# Editing a nanobody against the curli assembly protein CsgC

The nanobody covered a surface formed mainly by β-strands of CsgC, a curli assembly protein from Alphaproteobacteria. The patch included glutamate, glutamine and threonine side chains, together with a proline from an adjoining loop. All structures and binding outcomes described here were computed, and none was tested by experiment.

Target sequence: MTGALPASAAALLLLAPTTVTAMTDEPHALTLDVREDAGTIVVQLVGFAPEARQVSYALEVTGQSTSRHKGKTMLAAGTRAVLSTMRTTAGENWCVTLQAEEEGREPYEITQGSCTK

Starting nanobody sequence: QVQLQESGGGLVQAGGSLRLSCAASGSISSIGVTGWYRQAPGKEREFVAGIYLFGRTDYADSVKGRFTISRDNAKNTVYLQMNSLKPEDTAVYYCAVRLFSSSGSRGNIREGYDYWGQGTQVTVSS

Residues were numbered sequentially along each chain, without an antibody numbering scheme. In the starting model, the binder met the target through G32 in CDR1, Y52, L53, F54 and R56 in CDR2, and F100 in CDR3. Each mutant was made from the working design, the best sequence up to that point, and compared with it.

## 1. Y52W

Y52W sent predicted binding sharply downward. In CDR2, Y52 had rested against target Q99 and P107, whereas the mutant could not be placed reliably on the target. The larger indole may have fitted this site poorly, and it also lacked the tyrosine hydroxyl.

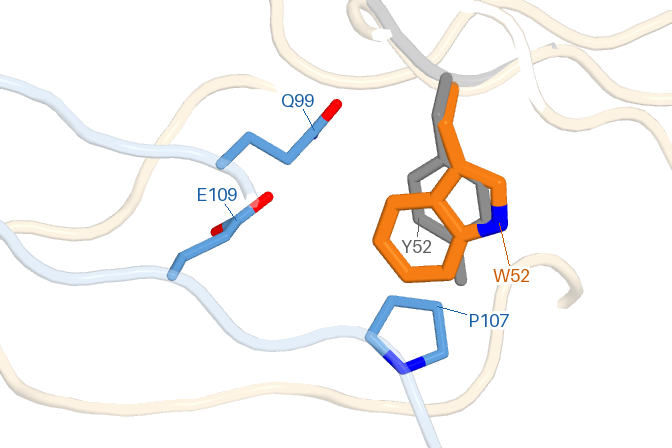
Y52W overlaid on the earlier pose, with the old side chain in gray, the new one in orange and target Q99, P107 and E109 in blue. Throughout, dashed lines are the polar contacts of just the one model drawn; the description keeps to bonds found in a majority of the models.

## 2. F54G and S101V

The computed verdict on F54G with S101V was a severely impaired binder. The F54 ring had spanned target S56, Y57, Q99, A100, E101 and P107, while binder S101 in CDR3 only grazed target E109 and T111. No dependable complex emerged. Loss of the ring seemed the likelier cause, but neither edit was tested alone.

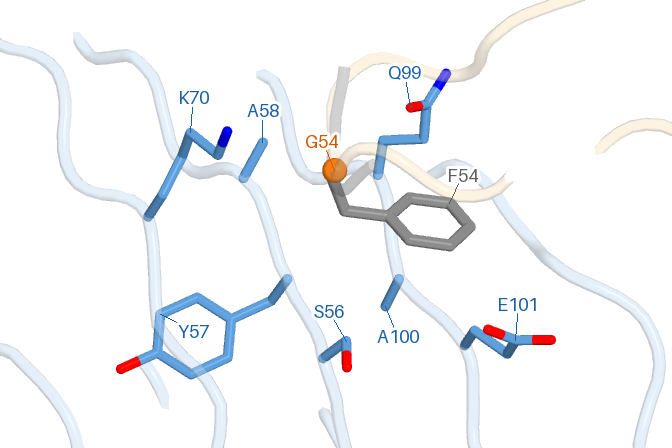
F54G overlaid on the earlier pose, near target S56, Y57, Q99 and E101.

## 3. R56E

According to the model, R56E likely diminished binding greatly. R56 in CDR2 had formed a salt bridge with target E101, and the mutant had no well-defined binding mode. Reversing the charge presumably replaced attraction with repulsion between two carboxylates.

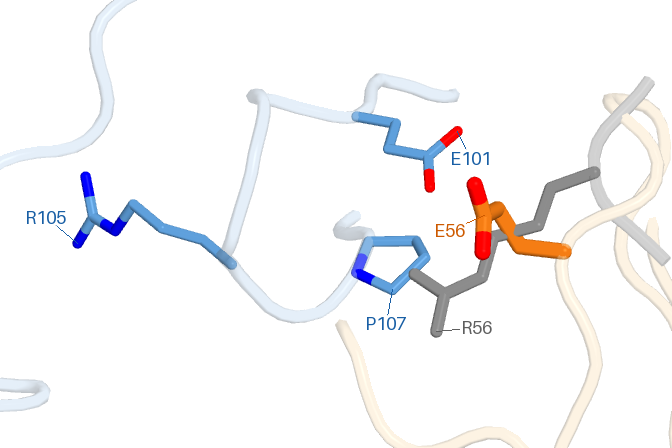
R56E beside target E101, R105 and P107.

## 4. Y52L and F100I

Y52L with F100I was predicted to disfavor complex formation strongly. The pair removed one aromatic ring from target Q99 and P107 and another, in CDR3, from target T97, Q99 and E109. The aliphatic replacements may have covered these surfaces less well, but their placement was uncertain and their effects could not be separated.

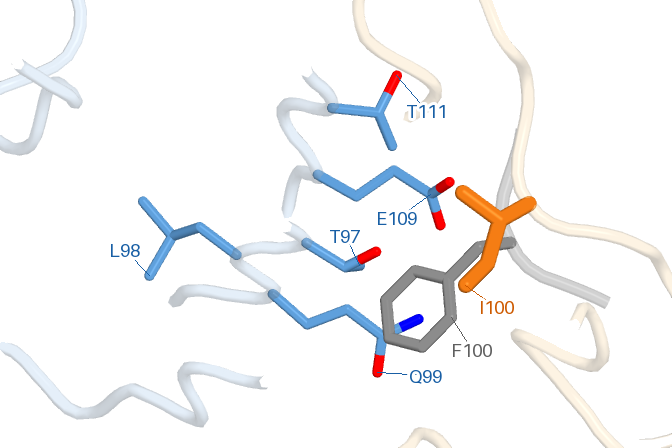
F100I beside target T97, Q99, E109 and T111.

## 5. Y52F

With Y52F, predicted binding fell steeply. Phenylalanine retained the ring that had lain against target Q99 and P107, yet no reliable complex was found. This implied a role for the tyrosine hydroxyl, although the contacts showed no hydrogen bond to account for it.

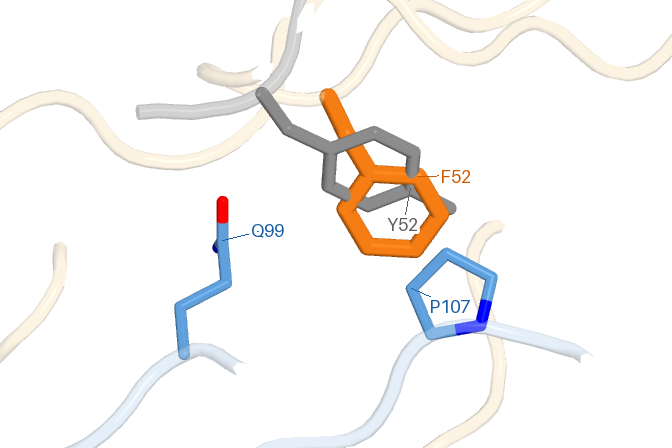
Y52F beside target Q99 and P107.

## 6. R56S

The R56S mutant was judged a much poorer binder in the prediction. Short, neutral serine could not reproduce the salt bridge to target E101, and the binder's position became uncertain. Together with R56E, this suggested that the site needed arginine's charge or reach, beyond simply avoiding repulsion. The starting sequence remained the working design.

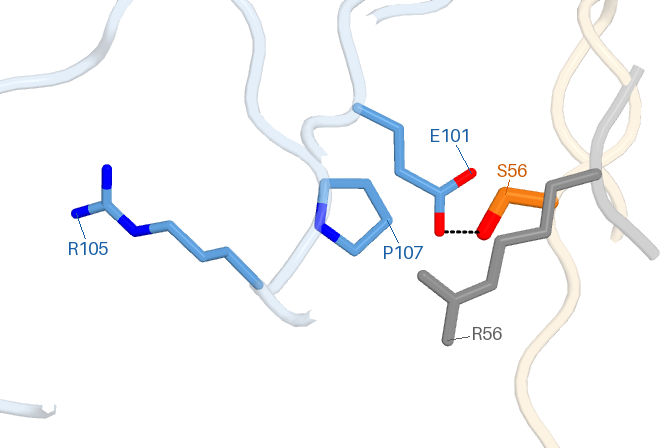
R56S beside target E101, R105 and P107.

## 7. R106S

The model indicated that R106S likely enhanced binding. The CDR3 arginine had only brushed target P107, Y108 and E109. Serine settled against all three, forming a backbone-to-backbone hydrogen bond with P107 and another hydrogen bond to E109. Its small side chain probably let the loop approach closely enough to pair with the target backbone. R106S was carried forward.

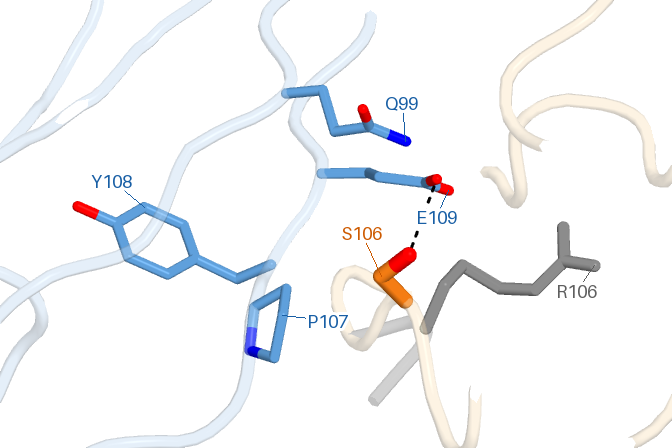
R106S beside target Q99, P107, Y108 and E109.

## 8. G32V and S106R

G32V with S106R was expected to hinder complex formation severely. The backbone of binder G32 had hydrogen-bonded to target Q99, and S106 had bonded to target P107 and E109. The mutant had no credible docking geometry. Because the starting design had docked with R106, the reversal alone seemed insufficient to explain this. Valine may have crowded CDR1 or distorted its backbone.

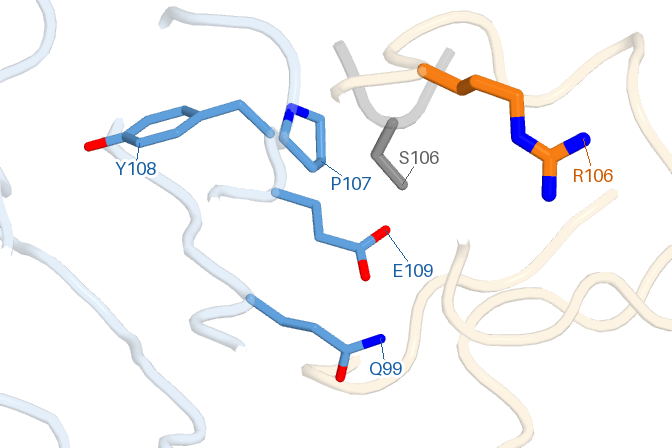
S106R beside target Q99, P107, Y108 and E109.

## 9. F100V

F100V moved predicted binding far downward. Binder F100 had covered target T97, L98, Q99, E109 and T111, and the valine mutant could not be positioned with confidence. In this sequence background, the smaller side chain apparently could not make up for the lost ring.

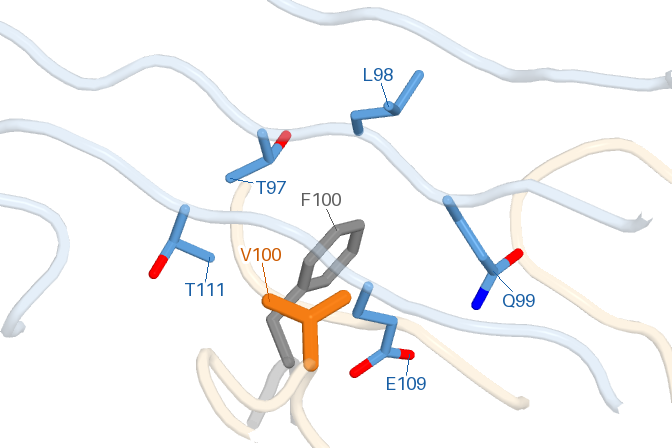
F100V overlaid on the earlier pose, near target T97, L98, Q99, E109 and T111.

## 10. S29E

For S29E, the modelled result was a greatly impaired binder. S29 in CDR1 had made only marginal contact with target E60, and the mutant yielded no trustworthy complex. A longer, acidic side chain may have been repelled by that glutamate. The working design still carried only R106S.

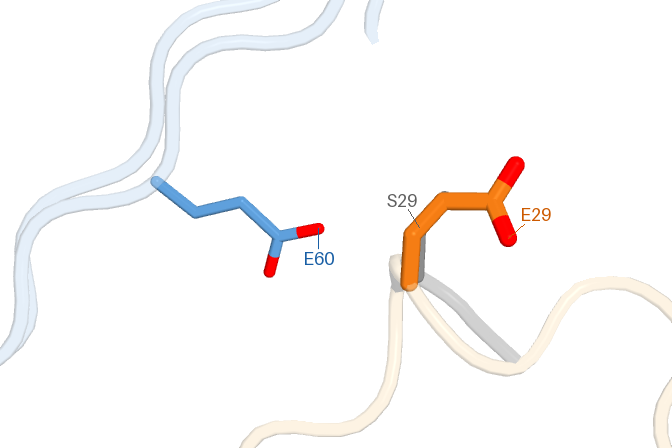
S29E overlaid on the earlier pose, near target E60.

## 11. F54Y and F100V

By the model's account, F54Y with F100V likely strengthened binding. Y54 kept most of the phenylalanine's contacts and added a hydrogen bond to target E101, plausibly through its hydroxyl. V100 still touched target T97, E109 and T111 but no longer reached L98 or Q99. Elsewhere, binder S30 gained contact with target T97 and binder L53 with target A58 and E60, while binder S101 lost a backbone hydrogen bond to target E109.

This mutant differed from mutant 9 only by F54Y, so the tyrosine appeared to be what made valine acceptable. Both edits entered the working design.

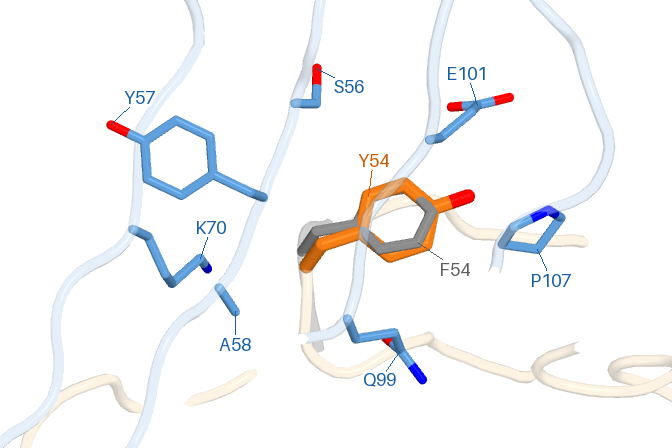
F54Y beside target S56, Y57, Q99, E101 and P107.

## 12. Y54W and G104Y

Y54W with G104Y was computed to disfavor complex formation heavily. Y54 had hydrogen-bonded to target E101, and G104 in CDR3 had paired with the backbone of target E109. No convincing bound arrangement remained. Tryptophan may have lost the first bond, or tyrosine's bulk may have obstructed the second, but neither edit was isolated.

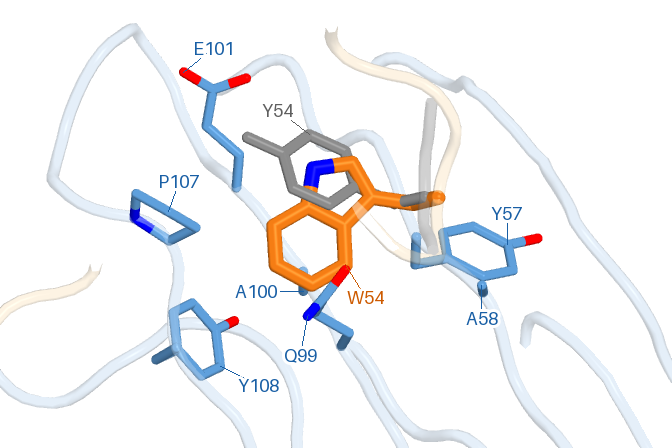
Y54W overlaid on the earlier pose, near target Y57, Q99, E101 and P107.

## 13. V100F

The predicted direction of binding for V100F was downward. Phenylalanine regained contact with target Q99, and binder S101 recovered its backbone bond to target E109. However, binder S30 and L53 lost their respective contacts with target T97 and E60, and binder S103 lost a hydrogen bond to the backbone of target T111. With Y54 present, valine seemed to let the surrounding loops seat better, and it was retained.

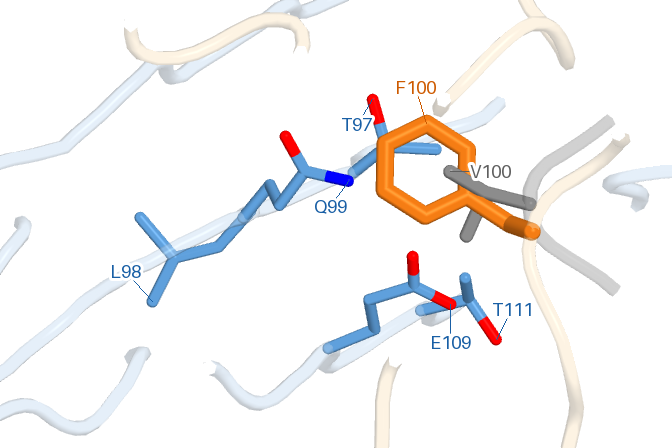
V100F beside target T97, Q99, E109 and T111.

## 14. V100P

The V100P mutant was rated a far weaker binder by the model. V100 had sat against target T97, E109 and T111, while the proline mutant had no reliable placement. Proline restricts the backbone and lacks an amide hydrogen, either of which could have reshaped CDR3.

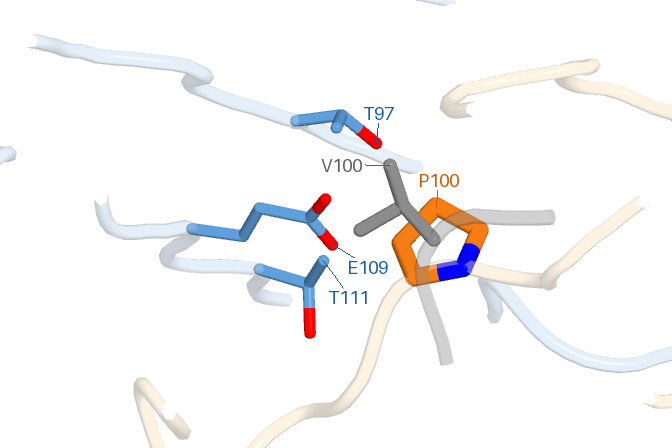
V100P beside target T97, E109 and T111.

## 15. S102G

The model suggested that S102G likely improved binding. Serine and glycine at this CDR3 position both merely skimmed target E109 and T111, so the contacts did not explain the gain. Glycine may have eased a turn in the loop. The edit was kept.

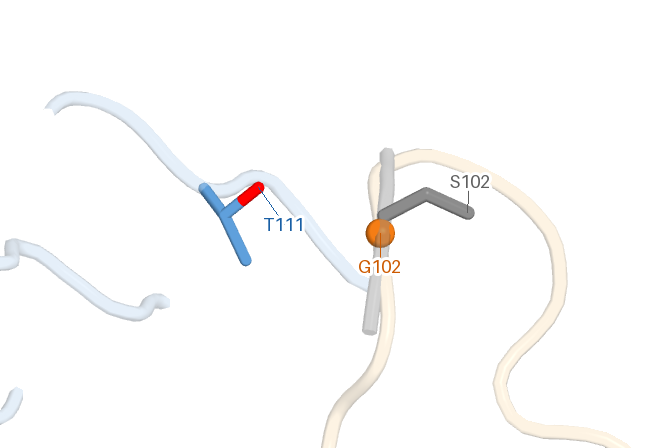
S102G beside target T111.

## The resulting design and the target's preferences

The best design overall carried F54Y, F100V, S102G and R106S. Its interface was modelled with confidence, and its predicted binding was far better than that of the starting nanobody.

Final sequence: QVQLQESGGGLVQAGGSLRLSCAASGSISSIGVTGWYRQAPGKEREFVAGIYLYGRTDYADSVKGRFTISRDNAKNTVYLQMNSLKPEDTAVYYCAVRLVSGSGSSGNIREGYDYWGQGTQVTVSS

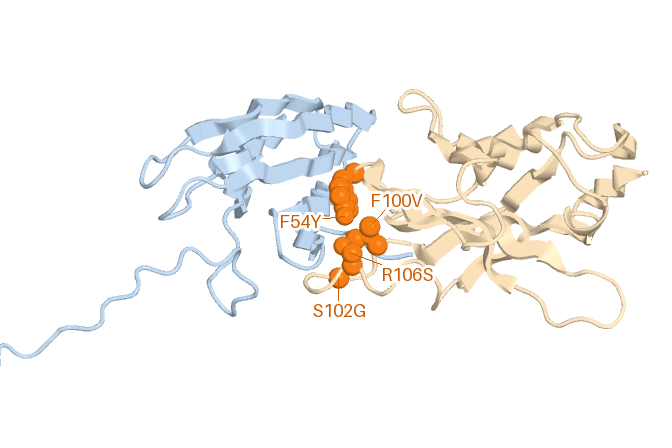
The whole final complex, with the target in pale blue, the binder in pale orange and side chains that differ from the start as orange spheres.

The predictions favored a CDR2 built around target Q99, E101 and P107. At binder position 52, tyrosine was preferred even over phenylalanine or tryptophan. Position 54 was best served by tyrosine, combining broad ring contact with a hydrogen bond to E101, and position 56 by arginine, forming a salt bridge with the same glutamate.

In CDR3, the predictions favored small residues lying close to the target: valine at 100 against target T97 and E109, provided Y54 was present, glycine at 102, and serine at 106. Binder S103, G104 and S106 hydrogen-bonded to the target backbone between P107 and T111. The models argued against acidic side chains facing target E60 or E101 and against proline at binder position 100. Less certainly, because the edits came in pairs, they also argued against replacing binder G32 or G104 with bulkier residues where the backbone itself made the contact.